# Engineering a nanobody against an FeS cluster biogenesis protein

The target is an FeS cluster biogenesis domain-containing protein from Eubacteriales, possibly a single domain of it: MSIELTQAAKDQLDKMLSDDRYMRIALNKTGCCNFTLDFYVDRMRSKDELIDVDGYGFLISELEKPILDSVVKIDYGRKGIFKDFRAVMR

The starting binder is a 118-residue nanobody: QVQLQESGGGLVQPGGSLRLSCAASGSISSFSSMGWYRQVPGKERELVATILSRGRTGFADSARGRFTISRGNAKNTVYLQMNNLKPEDTAVYYCWSGSGSSIKDRTWGQGTQVTVSS

Backbone model:
């Protein structure tokens, strides 16, 4: 199963990423029953996986591997008064 | 079904160079990215280098500046040029290839031994 990037996500990635910088996807466990995926720019580390989503590089650790099978799409859009990336799950 | 064959490993003195090759058999259109891990027995695999479908490359700190990664003209082969080799680079080097963004669909090679010893 492939992850899709929306055009809004691609446009934002083009603005944010530079040499030797990729988008990290980090699992954030909130409370007893909730998980979120956080997105931020980071450098590649030896224990990372660098995944290719439509030519864009995303970094994950071992923690994110199981949850990524459920991700269908990565979008960039409104989150309150700010914009941010978000993962759309199946 | 894609299969990967690594080659180019061997014994080299410190400061020397090796060029590893990884050739894929199967559909060329199934390749979106390729890369290299290495593993010392008893330790977890360590990411070394990756080349993405659009050609952007990435390197772990241990490889940055000394190694380069490239694709062959037919895009079914990837090369790891390793320069200024050090004893701590001694490991089994594994090639991998993935189609799309799926980690589950990645294909791995059998590994090639690189030994750096005086």
């Amino acid at each position: 199963m492939s992850i899709e990037l929306t055009q809004a996500a691609k446009d934002q990635l083009d603005k944010m990423l530079s040499d030797d910088r990729y988008m990290r996807i980090a699992l954030n466990k909130t409370g007893c029953c909730n998980f979120t995926l956080d997105f931020y720019v980071d450098r590649m580390r030896s224990k990372d996986e660098l995944i290719d989503v439509d030519g864009y590089g995303f970094l994950i650790s071992e923690l994110e591997k199981p949850i990524l099978d459920s991700v269908v799409k990565i979008d960039y859009g409104r989150k309150g008064i700010f914009k941010d990336f978000r993962a759309v799950m199946r | 079904q894609v299969q990967l064959q690594e080659s180019g490993g061997g014994l080299v003195q410190p400061g020397g160079s090796l060029r590893l090759s990884c050739a894929a058999s199967g559909s060329i259109s199934s390749f979106s990215s390729m890369g290299w891990y290495r593993q010392v027995p008893g330790k977890e695999r360590e990411l070394v280098a990756t080349i993405l479908s659009r050609g952007r490359t990435g390197f772990a700190d241990s490889a940055r500046g000394r190694f380069t990664i490239s694709r062959g003209n037919a895009k079914n082969t990837v090369y790891l040029q390793m320069n200024n080799l050090k004893p701590e680079d001694t490991a089994v080097y594994y090639c991998w290839s993935g189609s799309g963004s799926s980690i589950k669909d990645r294909t791995w090679g059998q590994g090639t031994q690189v030994t750096v010893s005086s």

Numbering is sequential along each chain and follows no antibody scheme. Every structure and effect here is predicted, and none is measured.

The site centres on the target's E49–V53 strand. The binder's CDR2 lies against target L50 and D52 and reaches S18 and Y22. Its framework meets the target's R43–S46 loop, while CDR3 touches the N-terminus and forms salt bridges with target E49 and D69. Each candidate is built from the current lead, initially the starting binder, and compared with it.

## S101Y + I103P

In CDR3, S101 packs against target I3 and hydrogen-bonds to its backbone, while I103 rests on target I51, I60 and K65. With both changed, predicted affinity is lower, and the pair is dropped. No reliable pose emerges. Proline may constrain the loop or tyrosine may crowd it, but their effects cannot be separated.

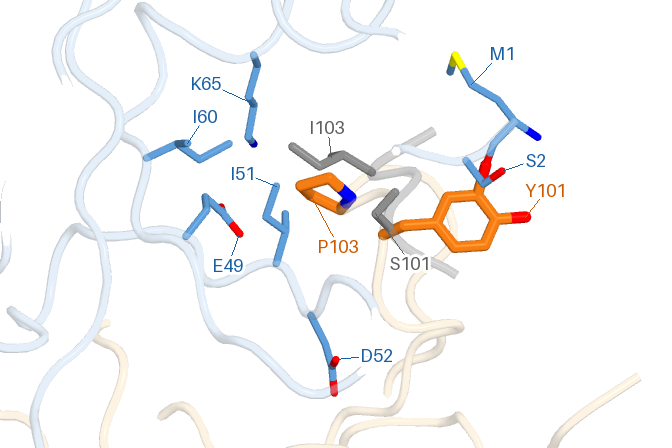
S101Y + I103P near target I51, I60 and K65, with old side chains in gray, new ones in orange and target residues in blue. Dashes in these pictures mark polar contacts in a single prediction; the text follows the consensus of the predictions, so the two can differ.

## S102N

Binder S102 only grazes target M1. The change is predicted to be harmless, and the current lead stands. Asparagine makes the same marginal contact, suggesting that this position contributes little.

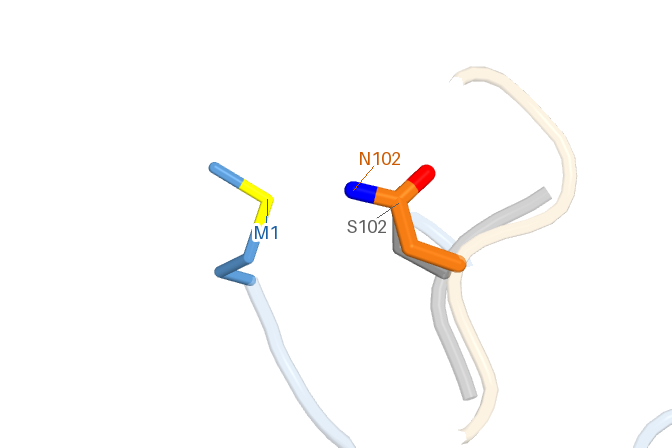
S102N beside target M1.

## S101G

This change removes the side chain that binder S101 presents to target I3. Computed binding holds steady, so serine stays. G101 forms a backbone hydrogen bond with target D52, and binder L47 and R56 gain contacts elsewhere. The I3 interaction appears replaceable.

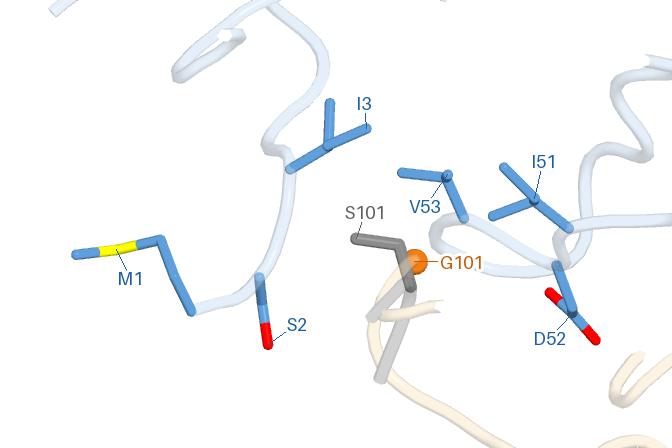
S101G with target I3 and D52.

## S101D + R106K

Besides S101's contact with target I3, this candidate alters binder R106, which forms a salt bridge with target E49 and a hydrogen bond to the L50 backbone. Predicted affinity is about the same, and neither change is kept. Lysine, also long and positive, preserves both interactions, while D101 bonds backbone to backbone with target S2. Binder Y37 loses its hydrogen bond to target E49.

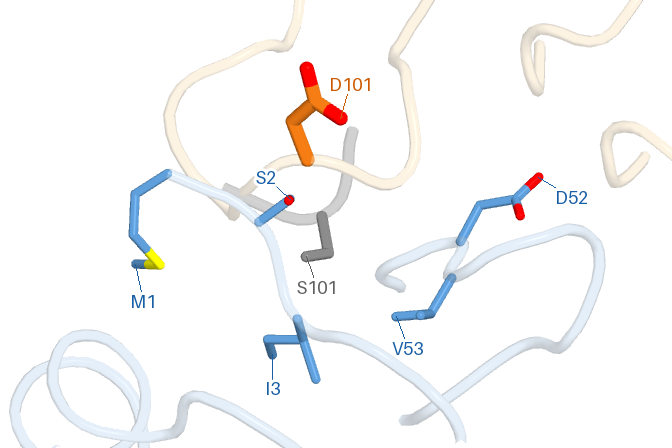
S101D near target S2 and I3.

## S101Y + R106Y

Tyrosines replace the same two residues, the partners of target I3 and E49. The pair is predicted to be harmless but is not adopted. Both rings merely brush the target, while binder T57 gains hydrogen bonds to target D19 and D20. Either these compensate or the lost salt bridge matters little. Since Y101 is tolerated here, proline becomes the likelier problem in the first candidate.

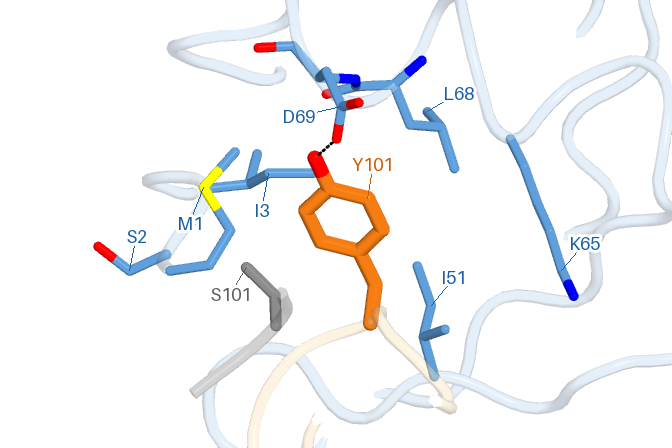
S101Y with target M1, I3 and I51.

## L52K + S53N

In CDR2, L52 packs on target L50 and D52, and S53 hydrogen-bonds to target D52 through both backbone and side chain. Computed binding goes down, and the candidate is set aside. Its pose is uncertain. Lysine may put a charge where a nonpolar surface fits better, or asparagine may disturb the serine's bonding geometry.

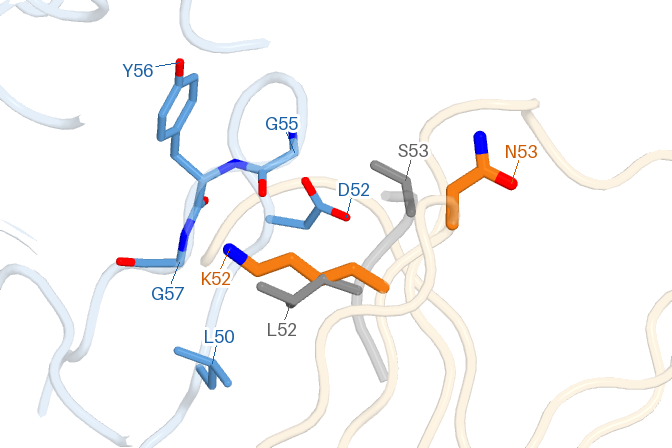
L52K + S53N laid onto the earlier design's pose, near target L50, D52 and G55.

## R56K

Binder R56, in CDR2, donates a hydrogen bond to the backbone of target S18. With lysine, predicted affinity is higher, and this candidate becomes the current lead. K56 bonds to the backbones of both target S18 and R21 and packs against Y22. The charge is unchanged, so shape is the likely explanation: a compact ammonium group may fit among backbone carbonyls better than arginine's broad, flat tip.

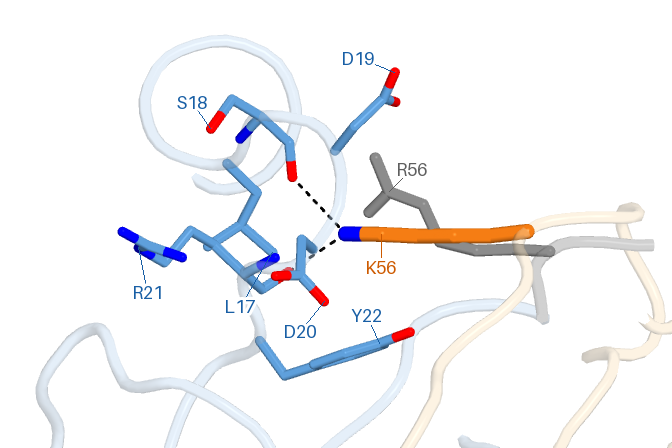
R56K with target S18, R21 and Y22.

## F59A + I103A

Binder F59, at the end of CDR2, lightly touches target D20 and M44. In the current lead, I103 packs against target E49, I51, I60 and K65. Computed binding goes up sharply, and both changes join R56K.

Neither alanine makes much contact. Instead, binder A60 gains packing on target M44 and R45, and binder L52 on target G57. Removing bulk may let neighbouring residues settle closer, although this candidate cannot show which change is responsible.

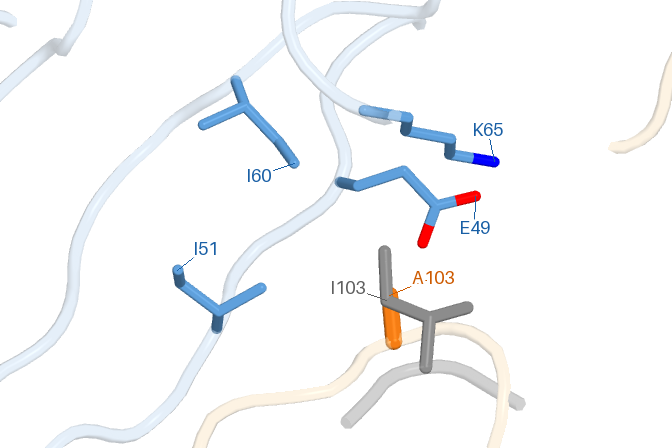
I103A with target E49, I51, I60 and K65.

## L52H + G100N

Binder L52 now packs against target L50, D52, Y56 and G57, whereas G100 in CDR3 just skims target D52. The pair is predicted to be very harmful and is discarded. The complex cannot be modelled with confidence. A rigid, polar histidine plausibly fits poorly in leucine's place, though the loss of glycine's flexibility could contribute.

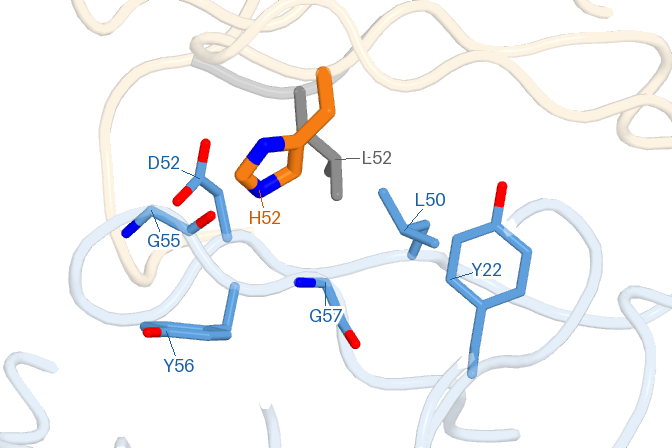
L52H among target L50, D52, Y56 and G57.

## S101A

Alanine removes the hydroxyl from binder S101, which still bonds to the target I3 backbone. Predicted affinity is essentially unchanged, as is the current lead. A101 makes only faint contact with target M1 and I51, further evidence that the hydrogen bond is dispensable.

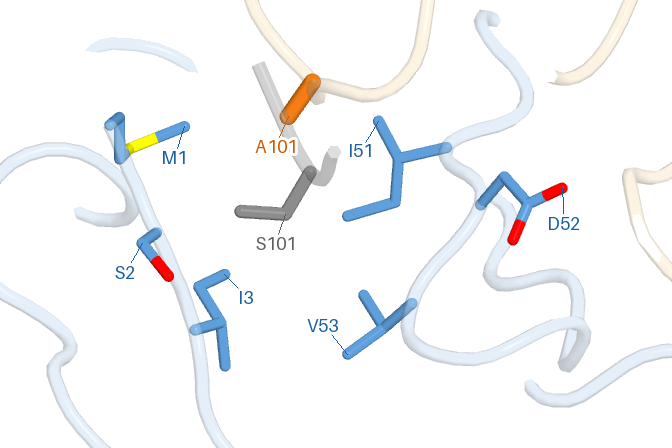
S101A near target M1, I3 and I51.

## L52Y + S53D

Binder L52 sits on the target's L50–G57 patch, and S53 bonds to target D52 and the G55 backbone. Predicted affinity is much lower, so neither change survives. No dependable pose is found. Tyrosine may be too large, and aspartate would bring a negative charge next to target D52. Either could account for the loss.

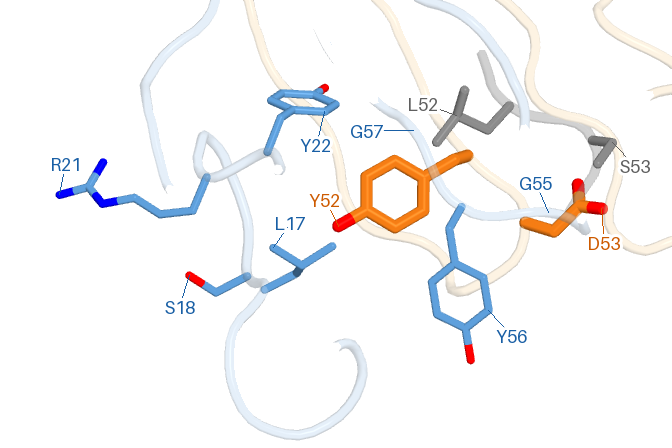
L52Y + S53D near target Y22, G55, Y56 and G57.

## T50N + R54S

In CDR2, T50 packs on target L50, while R54 lies against target G55 and Y56 and hydrogen-bonds to the latter. Computed binding stays level, and the current lead is retained. N50 keeps the L50 contact, and S54 gives up Y56 but bonds to the target G55 backbone. A long, positive side chain seems unnecessary at binder position 54.

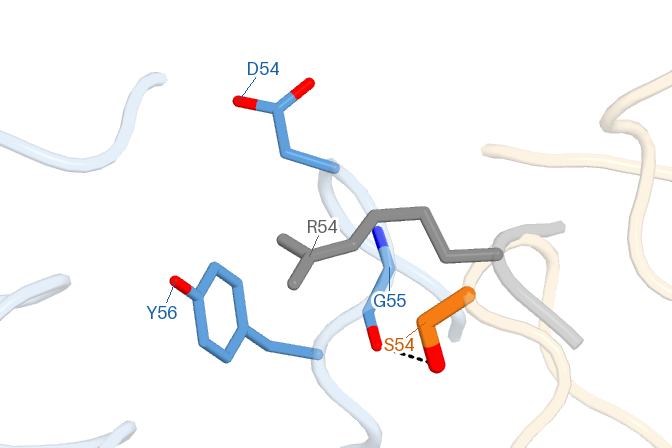
R54S with target D54, G55 and Y56.

## S33H + S101F

Binder S33, in CDR1, packs on target D52, and S101 contacts target I3. Together the changes are predicted to be harmful and are not carried forward. H33 still touches target D52, and F101 packs on target S2 instead of I3. The contacts offer no clear explanation, since other candidates lose the I3 bond without penalty.

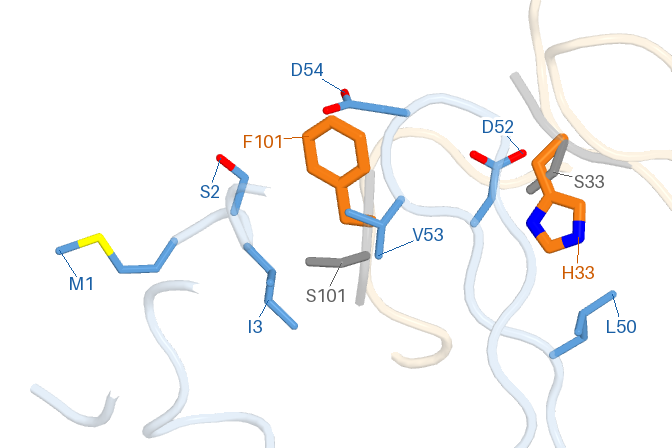
S33H + S101F with target S2, I3 and D52.

## A59M

Binder A59 makes only a glancing contact with target M44. With methionine, computed binding goes down steeply, and alanine stays. M59 itself hardly touches M44, but binder A60 loses its packing on target M44 and R45, and binder L47 loses target D48.

Those A60 contacts are the ones gained with F59A + I103A. This single change therefore suggests that bulk at position 59, whether phenylalanine or methionine, holds the framework away from the target loop.

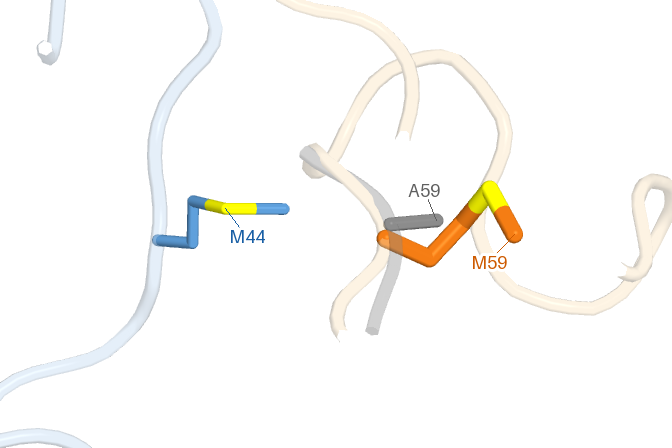
A59M beside target M44.

## S33Y + A103T

Binder S33 rests on target D52, and A103 scarcely reaches target E49. The pair is predicted to be harmless, leaving the current lead in place. Y33 packs on target I51 and D52, and T103 on target K65. Both positions apparently have some room, but the added contact brings no predicted benefit.

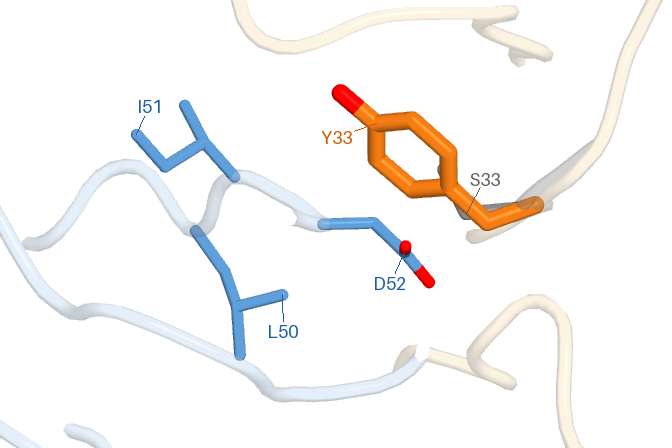
S33Y with target L50, I51 and D52.

## S53G + R54N

Binder S53 bonds to target D52 and G55, and R54 contacts target G55 and Y56. Predicted affinity is lower, and the pair is rejected. G53 retains only its backbone bond to target D52, while N54 bonds to the target G55 backbone. Because R54S is tolerated in an earlier pair, the missing serine hydroxyl at position 53 is the more probable cause.

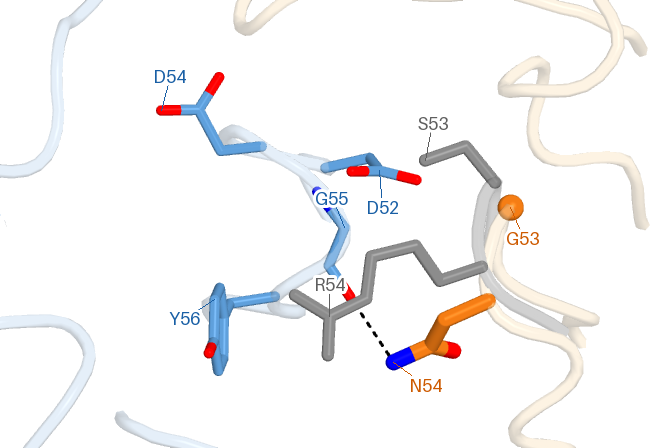
S53G + R54N with target D52, G55 and Y56.

## G100T + S101N

Binder G100 lies at the edge of target D52, and S101 contacts target I3. Computed binding shows no clear change, and the pair is not kept. T100 hydrogen-bonds to target D52 and D54, while N101 bonds to target I3, D52 and D54 and packs on V53. These new bonds may only repay the cost of removing water from the polar groups.

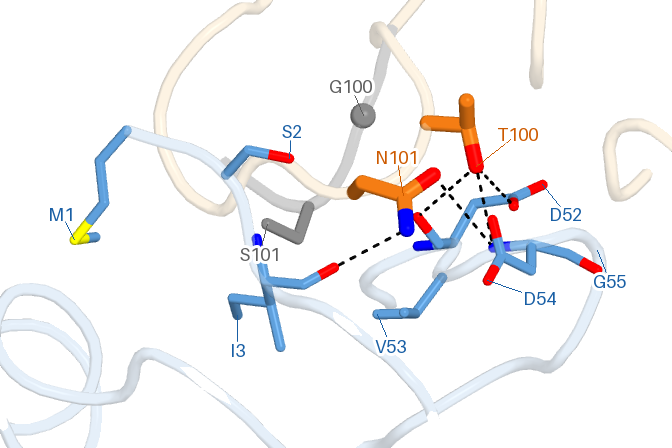
G100T + S101N with target I3, D52, V53 and D54.

## The final design

The best design carries R56K + F59A + I103A. Its predicted affinity is much higher than that of the starting binder, and its interface is modelled with confidence.

Final sequence: QVQLQESGGGLVQPGGSLRLSCAASGSISSFSSMGWYRQVPGKERELVATILSRGKTGAADSARGRFTISRGNAKNTVYLQMNNLKPEDTAVYYCWSGSGSSAKDRTWGQGTQVTVSS

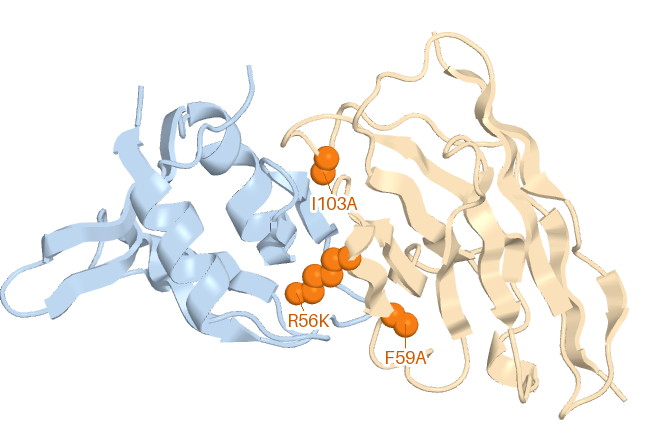
The final complex, with the target in pale blue, the binder in pale orange and the side chains that differ from the start as orange spheres.

## What this target wants from a binder

The predictions favor a closely fitted CDR2. Leucine at binder position 52 covers target L50, D52, Y56 and G57, and serine at 53 supplies a small hydrogen-bond donor for target D52 and G55. Every candidate altering either residue has lower predicted affinity, although each carries a second change. At binder position 56, lysine is favored over arginine for reaching the target S18 and R21 backbones.

Binder position 59 is best kept small, apparently so that framework residues L47 and A60 can pack against the target's M44–D48 loop. In CDR3, alanine suffices at 103, and K104 and R106 pair with target D69 and E49, though the latter salt bridge appears replaceable. Binder positions 101 and 102 accept substitutions without predicted gain.

The predictions argue most directly against bulk at binder position 59. On the evidence of paired changes, they also discourage charged or aromatic residues at 52, loss of the serine at 53 and proline at 103. On this surface, making room for existing contacts appears more productive than adding new ones in CDR3.